# Nanobody variants against the antidote protein VapI

The target was the plasmid maintenance system antidote protein VapI from Marinobacterium, which contains an XRE-type helix-turn-helix domain.

Target sequence: MNYSERLIDAMKEAQELPSDYKAAQLLGITRQMVSNIRAGRRNLSPEQTLKAAKLAGIDPGIALLRRYQETIDDLETRHEISKIEEEIQELRTVS

Starting nanobody, numbered sequentially along the chain: DVQLQASGGGSVQAGGSLRLSCVASQNIDRFGALGWYRQVPGSQRERVALIVEDNETYAGSVEGRFTISRDNAKNSIYLQMNNLKPEDSAVYYCRAGSSDAYWGQGTQVTVSS

A model of the two together, with the target as the first chain:
Amino acid sequence: MNYSERLIDAMKEAQELPSDYKAAQLLGITRQMVSNIRAGRRNLSPEQTLKAAKLAGIDPGIALLRRYQETIDDLETRHEISKIEEEIQELRTVS
Amino acid sequence: DVQLQASGGGSVQAGGSLRLSCVASQNIDRFGALGWYRQVPGSQRERVALIVEDNETYAGSVEGRFTISRDNAKNSIYLQMNNLKPEDSAVYYCRAGSSDAYWGQGTQVTVSS
Repeated sequence: MNYSERLIDAMKEAQELPSDYKAAQLLGITRQMVSNIRAGRRNLSPEQTLKAAKLAGIDPGIALLRRYQETIDDLETRHEISKIEEEIQELRTVS
Repeated sequence: DVQLQASGGGSVQAGGSLRLSCVASQNIDRFGALGWYRQVPGSQRERVALIVEDNETYAGSVEGRFTISRDNAKNSIYLQMNNLKPEDSAVYYCRAGSSDAYWGQGTQVTVSS
């Protein structure tokens, strides 16, 4: 699973960026780093995740949860985190 | 390194329905943007429907008639097209990713009066 890769797509779409190179510039990372993320070899740091989420119009807290739940191998634990994510999204998007 | 195969096009009379399918060679859950575009000869390719993470958006001309969806287990993206009109006639392309994305080869939709 590679949330960092999906987040790059989302920010590129939201910002109408023409390439991964422009996404790398905007995030302050190298083109090679984006390539490594796409290959599943690297992930965005916490700070880079927050920046990409804001550019994508995604709640930064939700983005951090999604990014770091990937580091948890236990499926039940990840599922519990996902339930919290869904509840938070509902609360923040319902008036 | 990702291949997309679009299918489901064909000829239908106005008011009819079609369901387009797009099968990817890799898991589509890796992509933060998925979509359908269409192109009429002599015009630029236009966005029809888009999923960005959990958000769906549609071109105004198809809203309420078309529905984009995905099935991660089948690595597939769908476009359900209802109440088709002659102006919906085009080649429809699926896309995975954003900007420098992967594209399907297209499937022709022809709607006759």

All structures and binding effects described here were computed, and none is an experimental result.

## 1. Positions 53, 55 and 99

The first variant had glutamine in place of Glu53, leucine in place of Asn55 and glycine in place of Ser99. In the starting nanobody's CDR2, Glu53 formed salt bridges with target Arg6 and Arg66 and lay against Ile58, while Asn55 had no stable contact. Ser99, in CDR3, hydrogen-bonded to target Lys12 and the Leu17 backbone and touched Pro18.

The modelled interface deteriorated sharply, leaving no reliable pose. Losing the acidic charge or the serine hydroxyl may have been responsible. The starting design remained the current lead.

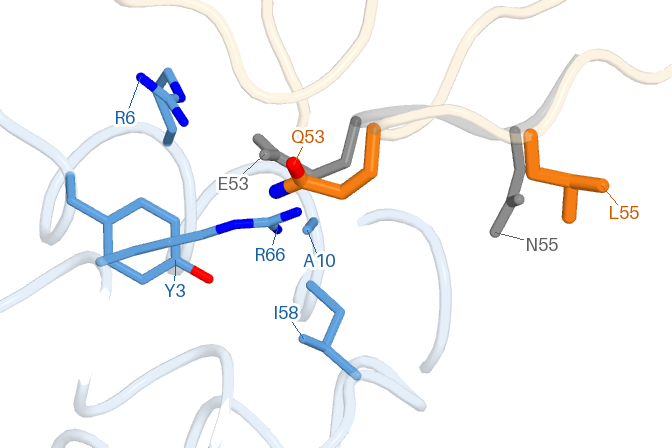
Glutamine 53 and leucine 55 overlaid on the earlier pose near target Arg6, Ile58 and Arg66, with old side chains gray, new ones orange and target residues blue. Only one of the repeated predictions is pictured each time, with dashes for its possible hydrogen bonds; the text follows the consensus of the predictions, so the two can differ.

## 2. Positions 52 and 98

Isoleucine went in place of Val52 and asparagine in place of Ser98. Val52 had rested on target Ala10 and Glu13; Ser98 had fitted against Asp9, Lys12 and Glu13, hydrogen-bonding to the last.

The modelled interface deteriorated severely, and the nanobody could not be placed with confidence. Both side chains were larger, which may have crowded the target helix.

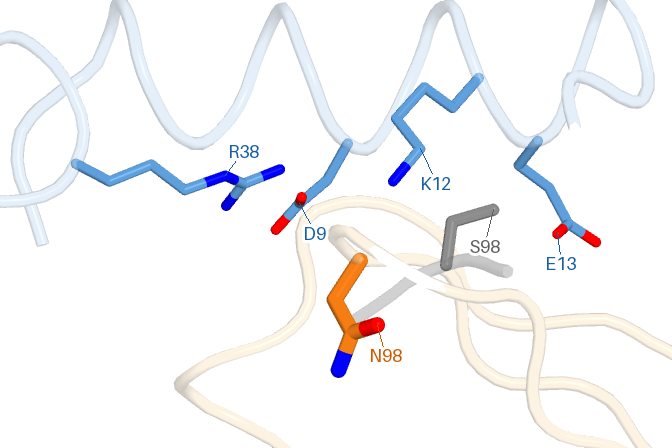
Asparagine in place of Ser98, with target Asp9, Lys12 and Glu13.

## 3. Positions 29, 31 and 99

This variant carried lysine in place of Asp29, tyrosine in place of Phe31 and proline in place of Ser99. Both original CDR1 residues grazed target Arg6, and Phe31 also brushed Asp9. Ser99 bonded to target Lys12 and Leu17.

A large deterioration of the modelled interface followed, with no dependable pose. Proline lacks a hydroxyl and restricts the backbone, and lysine might have repelled target Arg6.

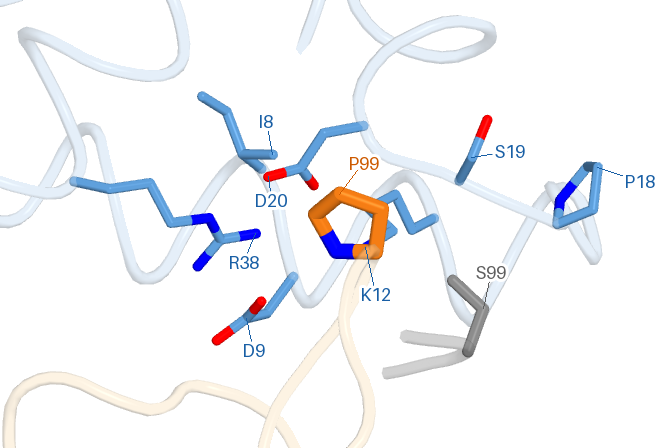
Proline in place of Ser99, overlaid on the earlier pose near target Lys12, Pro18 and Ser19.

## 4. Positions 32 and 99

Asparagine was introduced in place of Gly32, whose backbone hydrogen-bonded to target Asp9. Phenylalanine in place of Ser99 changed the residue beside target Lys12, Leu17 and Pro18.

The modelled interface deteriorated greatly and no convincing complex emerged. Asparagine may have been too large so close to the helix, and phenylalanine could not supply serine's side-chain hydrogen bonds.

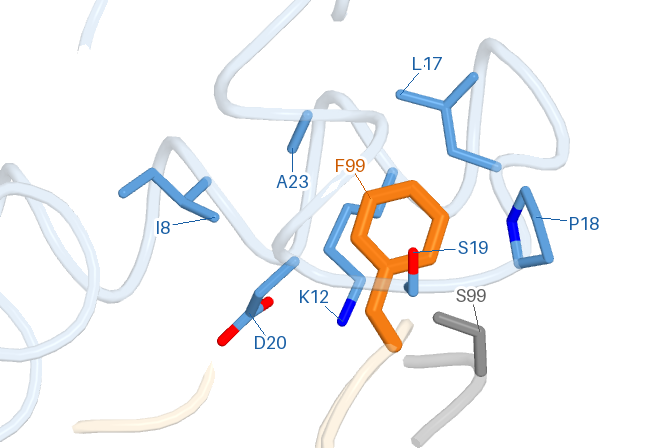
Phenylalanine in place of Ser99, overlaid on the earlier pose near target Lys12, Leu17 and Pro18.

## 5. Positions 30 and 52

Lysine in place of Arg30 was paired with isoleucine in place of Val52. The arginine had formed a salt bridge with target Glu5, and the valine had touched Ala10 and Glu13.

Although both substitutions were conservative, the modelled interface deteriorated markedly and the pose became uncertain. Lysine's shorter reach or isoleucine's extra bulk could have mattered, but no contacts were available to decide.

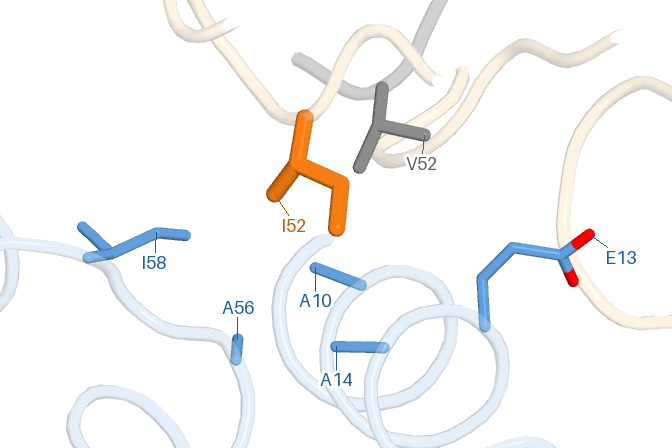
Isoleucine in place of Val52, with target Ala10, Glu13, Ala14 and Ile58.

## 6. Positions 31, 53 and 100

The substitutions were isoleucine in place of Phe31, methionine in place of Glu53 and isoleucine in place of Asp100. Phe31 had skimmed target Arg6 and Asp9, Glu53 had paired with Arg6 and Arg66, and Asp100 had leaned on Ser19.

The modelled interface deteriorated heavily, yielding no trustworthy pose. As in variant 1, removing the negative charge beside the target arginines was a plausible contributor.

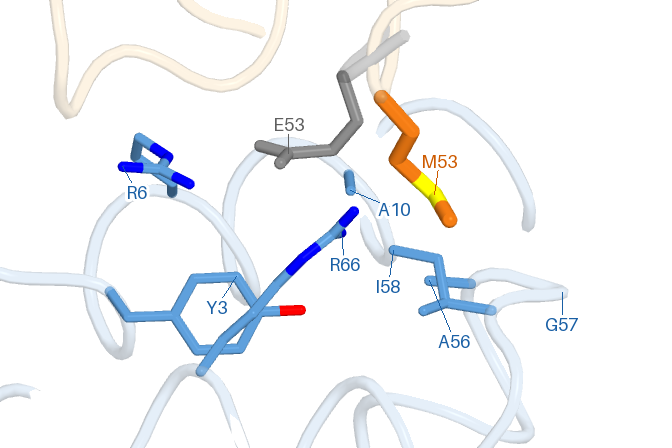
Methionine in place of Glu53, overlaid on the earlier pose near target Arg6, Ile58 and Arg66.

## 7. Positions 30 and 99

Serine stood in place of Arg30, the partner of target Glu5, and tyrosine in place of Ser99, which bonded to target Lys12 and Leu17.

No reliable pose was found, and the modelled interface deteriorated steeply. The salt bridge could no longer form, and tyrosine's hydroxyl probably sat too far out to imitate serine's.

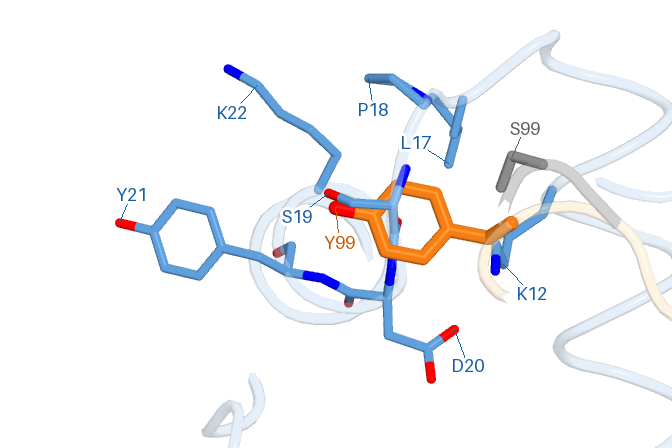
Tyrosine in place of Ser99, overlaid on the earlier pose near target Lys12, Leu17 and Pro18.

## 8. Positions 29, 50 and 99

This variant combined asparagine in place of Asp29, arginine in place of Leu50 and leucine in place of Ser99. The original residues had, respectively, grazed target Arg6, rested on Glu13, and bonded to Lys12 and Leu17.

The modelled interface deteriorated drastically, and the nanobody's position was unresolved. Every variant lacking Ser99 had so far fared poorly, suggesting that the starting pose relied on it, though it was never changed alone.

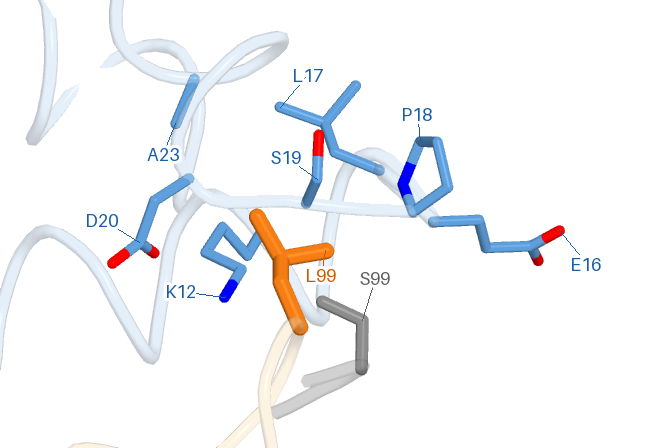
Leucine in place of Ser99, overlaid on the earlier pose near target Lys12, Leu17 and Pro18.

## 9. Positions 30, 32 and 97

Serines were put in place of Arg30 and Gly32, with asparagine in place of Gly97 in CDR3. Arg30 had paired with target Glu5, the Gly32 backbone had bonded to Asp9, and Gly97 had only brushed Asp9.

The modelled interface was essentially unchanged in quality, and the current lead was retained. The pose shifted, however. Ser30 scarcely reached the target, Ser32 touched Arg6 and bonded to Asp9, and Asn97 bonded to Glu13. Nanobody Phe31 gained a backbone bond to target Arg6, and framework Tyr37 and Arg47 bonded to Glu13. These gains apparently offset the losses, which included the salt bridges from nanobody positions 30 and 53 to target Glu5 and Arg6.

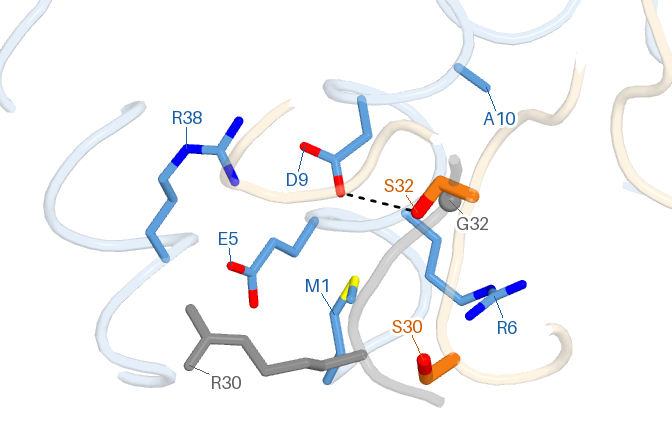
Serines in place of Gly32 and Arg30, with target Glu5, Arg6 and Asp9.

## 10. Positions 30 and 98

Lysine in place of Arg30 was accompanied by tyrosine in place of Ser98. Arg30 had paired with target Glu5, and Ser98 had nestled against Asp9, Lys12 and Glu13.

The modelled interface deteriorated sharply, without a credible pose. An aromatic ring may not have fitted the serine's space, although Lys30 had also been present in the unsuccessful variant 5.

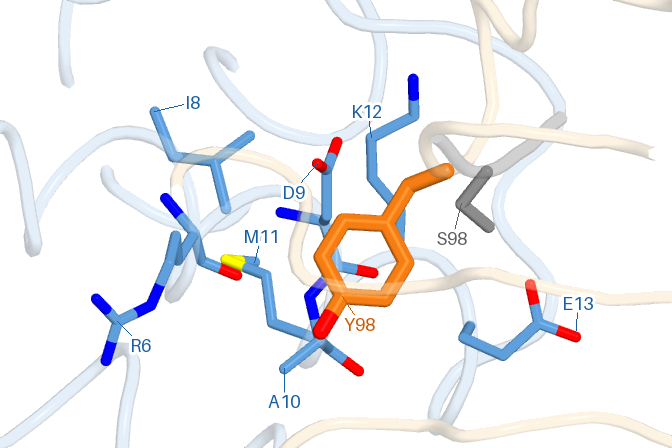
Tyrosine in place of Ser98, overlaid on the earlier pose near target Asp9, Lys12 and Glu13.

## 11. Positions 32, 52 and 54

The next variant had alanine in place of Gly32, isoleucine in place of Val52 and arginine in place of Asp54. Gly32 had bonded to target Asp9, Val52 had touched Ala10 and Glu13, and Asp54 had formed a salt bridge with Arg66.

The modelled interface improved, and this variant became the current lead. In a shifted pose, Ala32 fitted against target Arg6, Asp9 and Ala10, and Ile52 covered a nonpolar patch of Ala10, Ala14 and Ile58. Arg54 paired with target Glu86 and lay along Gln89. The backbones of nanobody Arg30 and Phe31 bonded to target Arg6, and framework Arg47 bonded to the Glu13 backbone. The salt bridges to target Glu5 and Arg6 were lost.

Added nonpolar packing and a new acidic partner probably favored this arrangement, but no substitution could be credited alone. Ile52 had also appeared in variants 2 and 5, so any benefit seemed to depend on the accompanying changes.

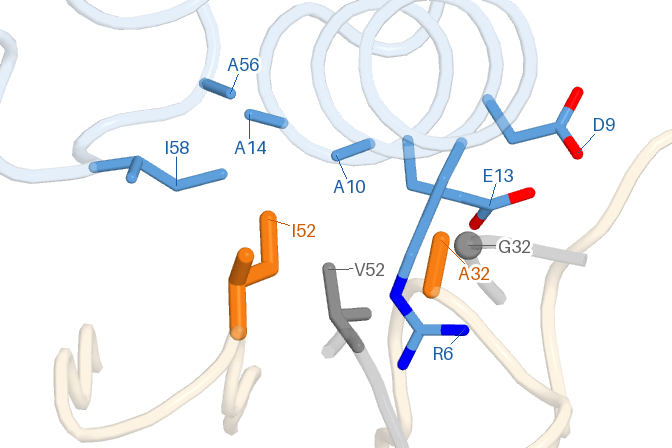
Isoleucine in place of Val52 and alanine in place of Gly32, with target Asp9, Ala10, Ala14 and Ile58.

## 12. Positions 55 and 97

Serines were introduced in place of Asn55 and Gly97. In the current lead, Asn55 bonded to the backbone of target Gly57 and touched Val94, while Gly97 made only slight contact with Glu13.

The modelled interface improved, making this variant the current lead. Ser55 preserved the Gly57 bond, and Ser97 hydrogen-bonded to target Glu13, as did framework Tyr37. Nanobody Glu53 gained contact with target Tyr3, while Arg30 lost its bond to target Arg6 and Ile52 its contact with Ala14. Additional donors around the Glu13 carboxylate were a likely benefit, though the two substitutions were not separated.

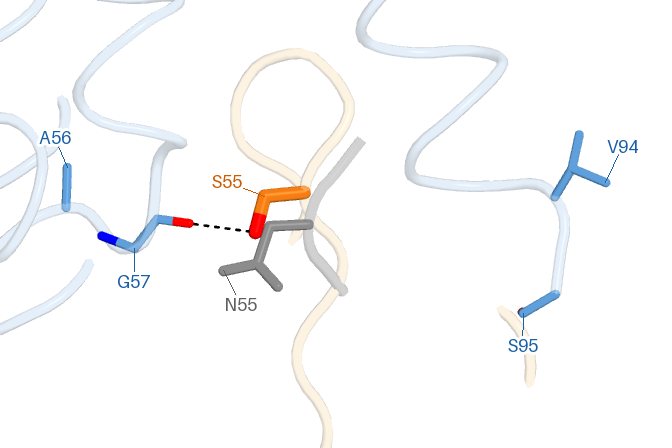
Serine in place of Asn55, with target Ala56, Gly57 and Val94.

## 13. Positions 29, 53 and 54

This variant contained serine in place of Asp29, asparagine in place of Glu53 and glycine in place of Arg54. The Asp29 backbone had bonded to target Arg6. Glu53 had paired with Arg66, bonded to Tyr3 and touched Ile58, while Arg54 lay along Gln89 and had by then paired with Glu90.

The modelled interface deteriorated substantially. Ser29 kept the backbone bond, and Asn53 hydrogen-bonded to target Arg66 and, through its backbone, Gln89. Gly54 hardly reached Gln89, and nanobody Ser55 and Ser99 lost their bonds to the target. Neutral residues probably could not replace the CDR2 salt bridges.

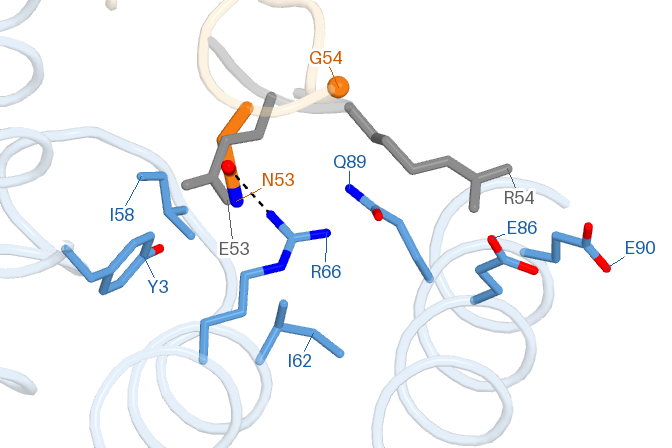
Asparagine in place of Glu53 and glycine in place of Arg54, with target Tyr3, Arg66, Gln89 and Glu90.

## 14. Positions 32 and 99

Serine went in place of Ala32, which sat against target Asp9 and Ala10, and arginine in place of Ser99, whose backbone now bonded to Asp9.

The modelled interface held level, and the current lead stayed. Both new residues preserved those contacts. Arg99 also touched target Arg38, where repulsion between like charges may have cancelled any packing gain. The shifted pose appeared not to require the Ser99 hydroxyl.

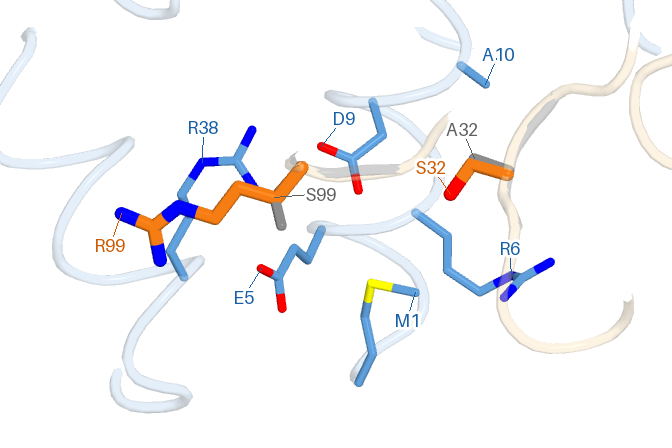
Serine in place of Ala32 and arginine in place of Ser99, with target Asp9, Ala10 and Arg38.

## 15. Positions 30 and 98

Glutamate in place of Arg30 was combined with tryptophan in place of Ser98. Both original residues were now peripheral: each grazed target Met1, with Arg30 also near Arg6 and Ser98 near Asp9.

The modelled interface deteriorated considerably. Yet the Glu30 backbone bonded to target Arg6, Trp98 rested on Met1, and nanobody Leu50 gained contact with target Glu13. These contacts did not explain the decline.

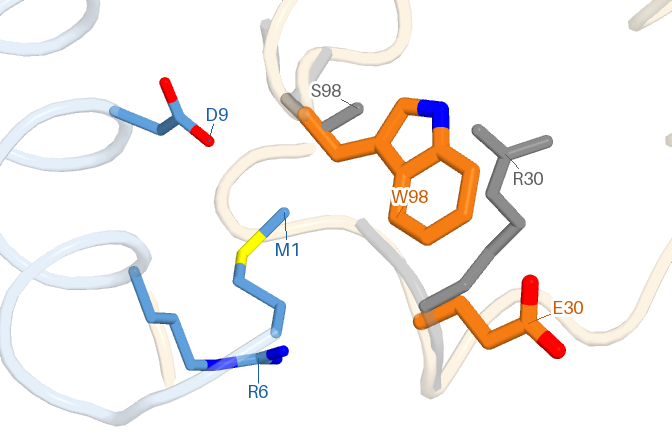
Tryptophan in place of Ser98 and glutamate in place of Arg30, with target Met1, Arg6 and Asp9.

## 16. Positions 31 and 99

Asparagine was put in place of Phe31 and alanine in place of Ser99. The original residues had made backbone hydrogen bonds to target Arg6 and Asp9, respectively.

A large deterioration of the modelled interface resulted. Asn31 merely touched Arg6, and Ala99 only skimmed Met1 and Asp9. Nanobody Asp29 also lost its bond to target Arg6, and Ala32 its packing on Asp9 and Ala10. The phenylalanine ring may have supported the shape of CDR1, although a contribution from Ala99 could not be excluded.

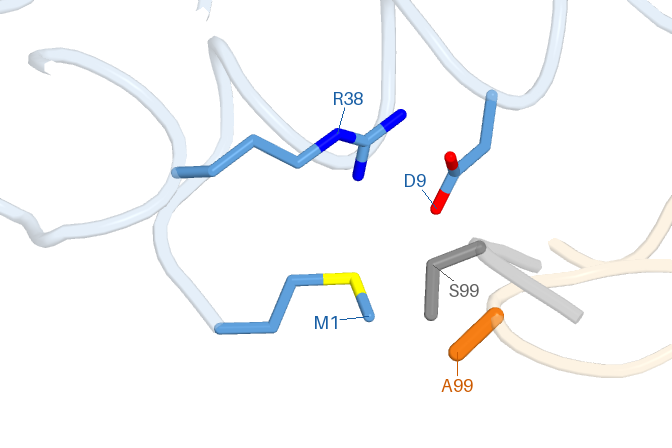
Alanine in place of Ser99, with target Met1, Asp9 and Arg38.

## Final design and target preferences

Variant 12 was the best overall, carrying Ala32, Ile52, Arg54, Ser55 and Ser97. Its interface was confidently predicted and greatly improved over the start.

Final sequence: DVQLQASGGGSVQAGGSLRLSCVASQNIDRFAALGWYRQVPGSQRERVALIIERSETYAGSVEGRFTISRDNAKNSIYLQMNNLKPEDSAVYYCRASSSDAYWGQGTQVTVSS

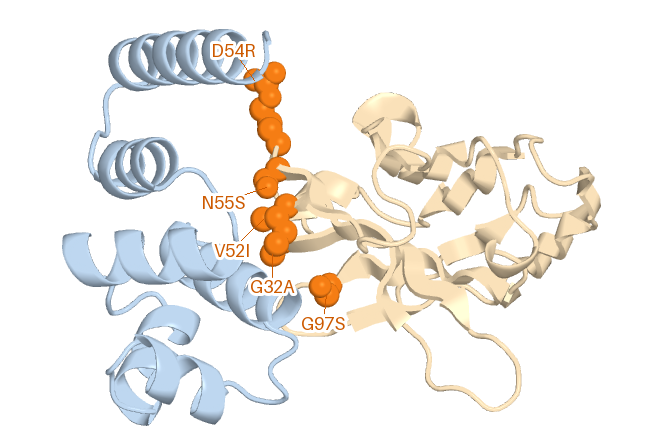
The whole final complex, with the target pale blue, the nanobody pale orange and side chains differing from the start as orange spheres.

The predictions favored a binder that surrounded target Glu13 with donors and positive charge, supplied by nanobody Tyr37, Arg95 and Ser97, while Arg47 bonded to the helix backbone. They also favored a small residue at nanobody position 32 against target Asp9 and Ala10, and aliphatic residues at 50 and 52 over target Ala14, Ala10 and Ile58. In CDR2, the preferred pattern was an acid at 53 facing target Arg66 and Tyr3, a base at 54 facing Glu86 or Glu90, and a small polar residue at 55 beside Gly57. Backbone bonds from nanobody positions 29, 31 and 99 held target Arg6 and Asp9.

The predictions disfavored variants that neutralized Glu53, replaced Phe31 or enlarged Ser98. Because substitutions always came in combination, these preferences remained inferences.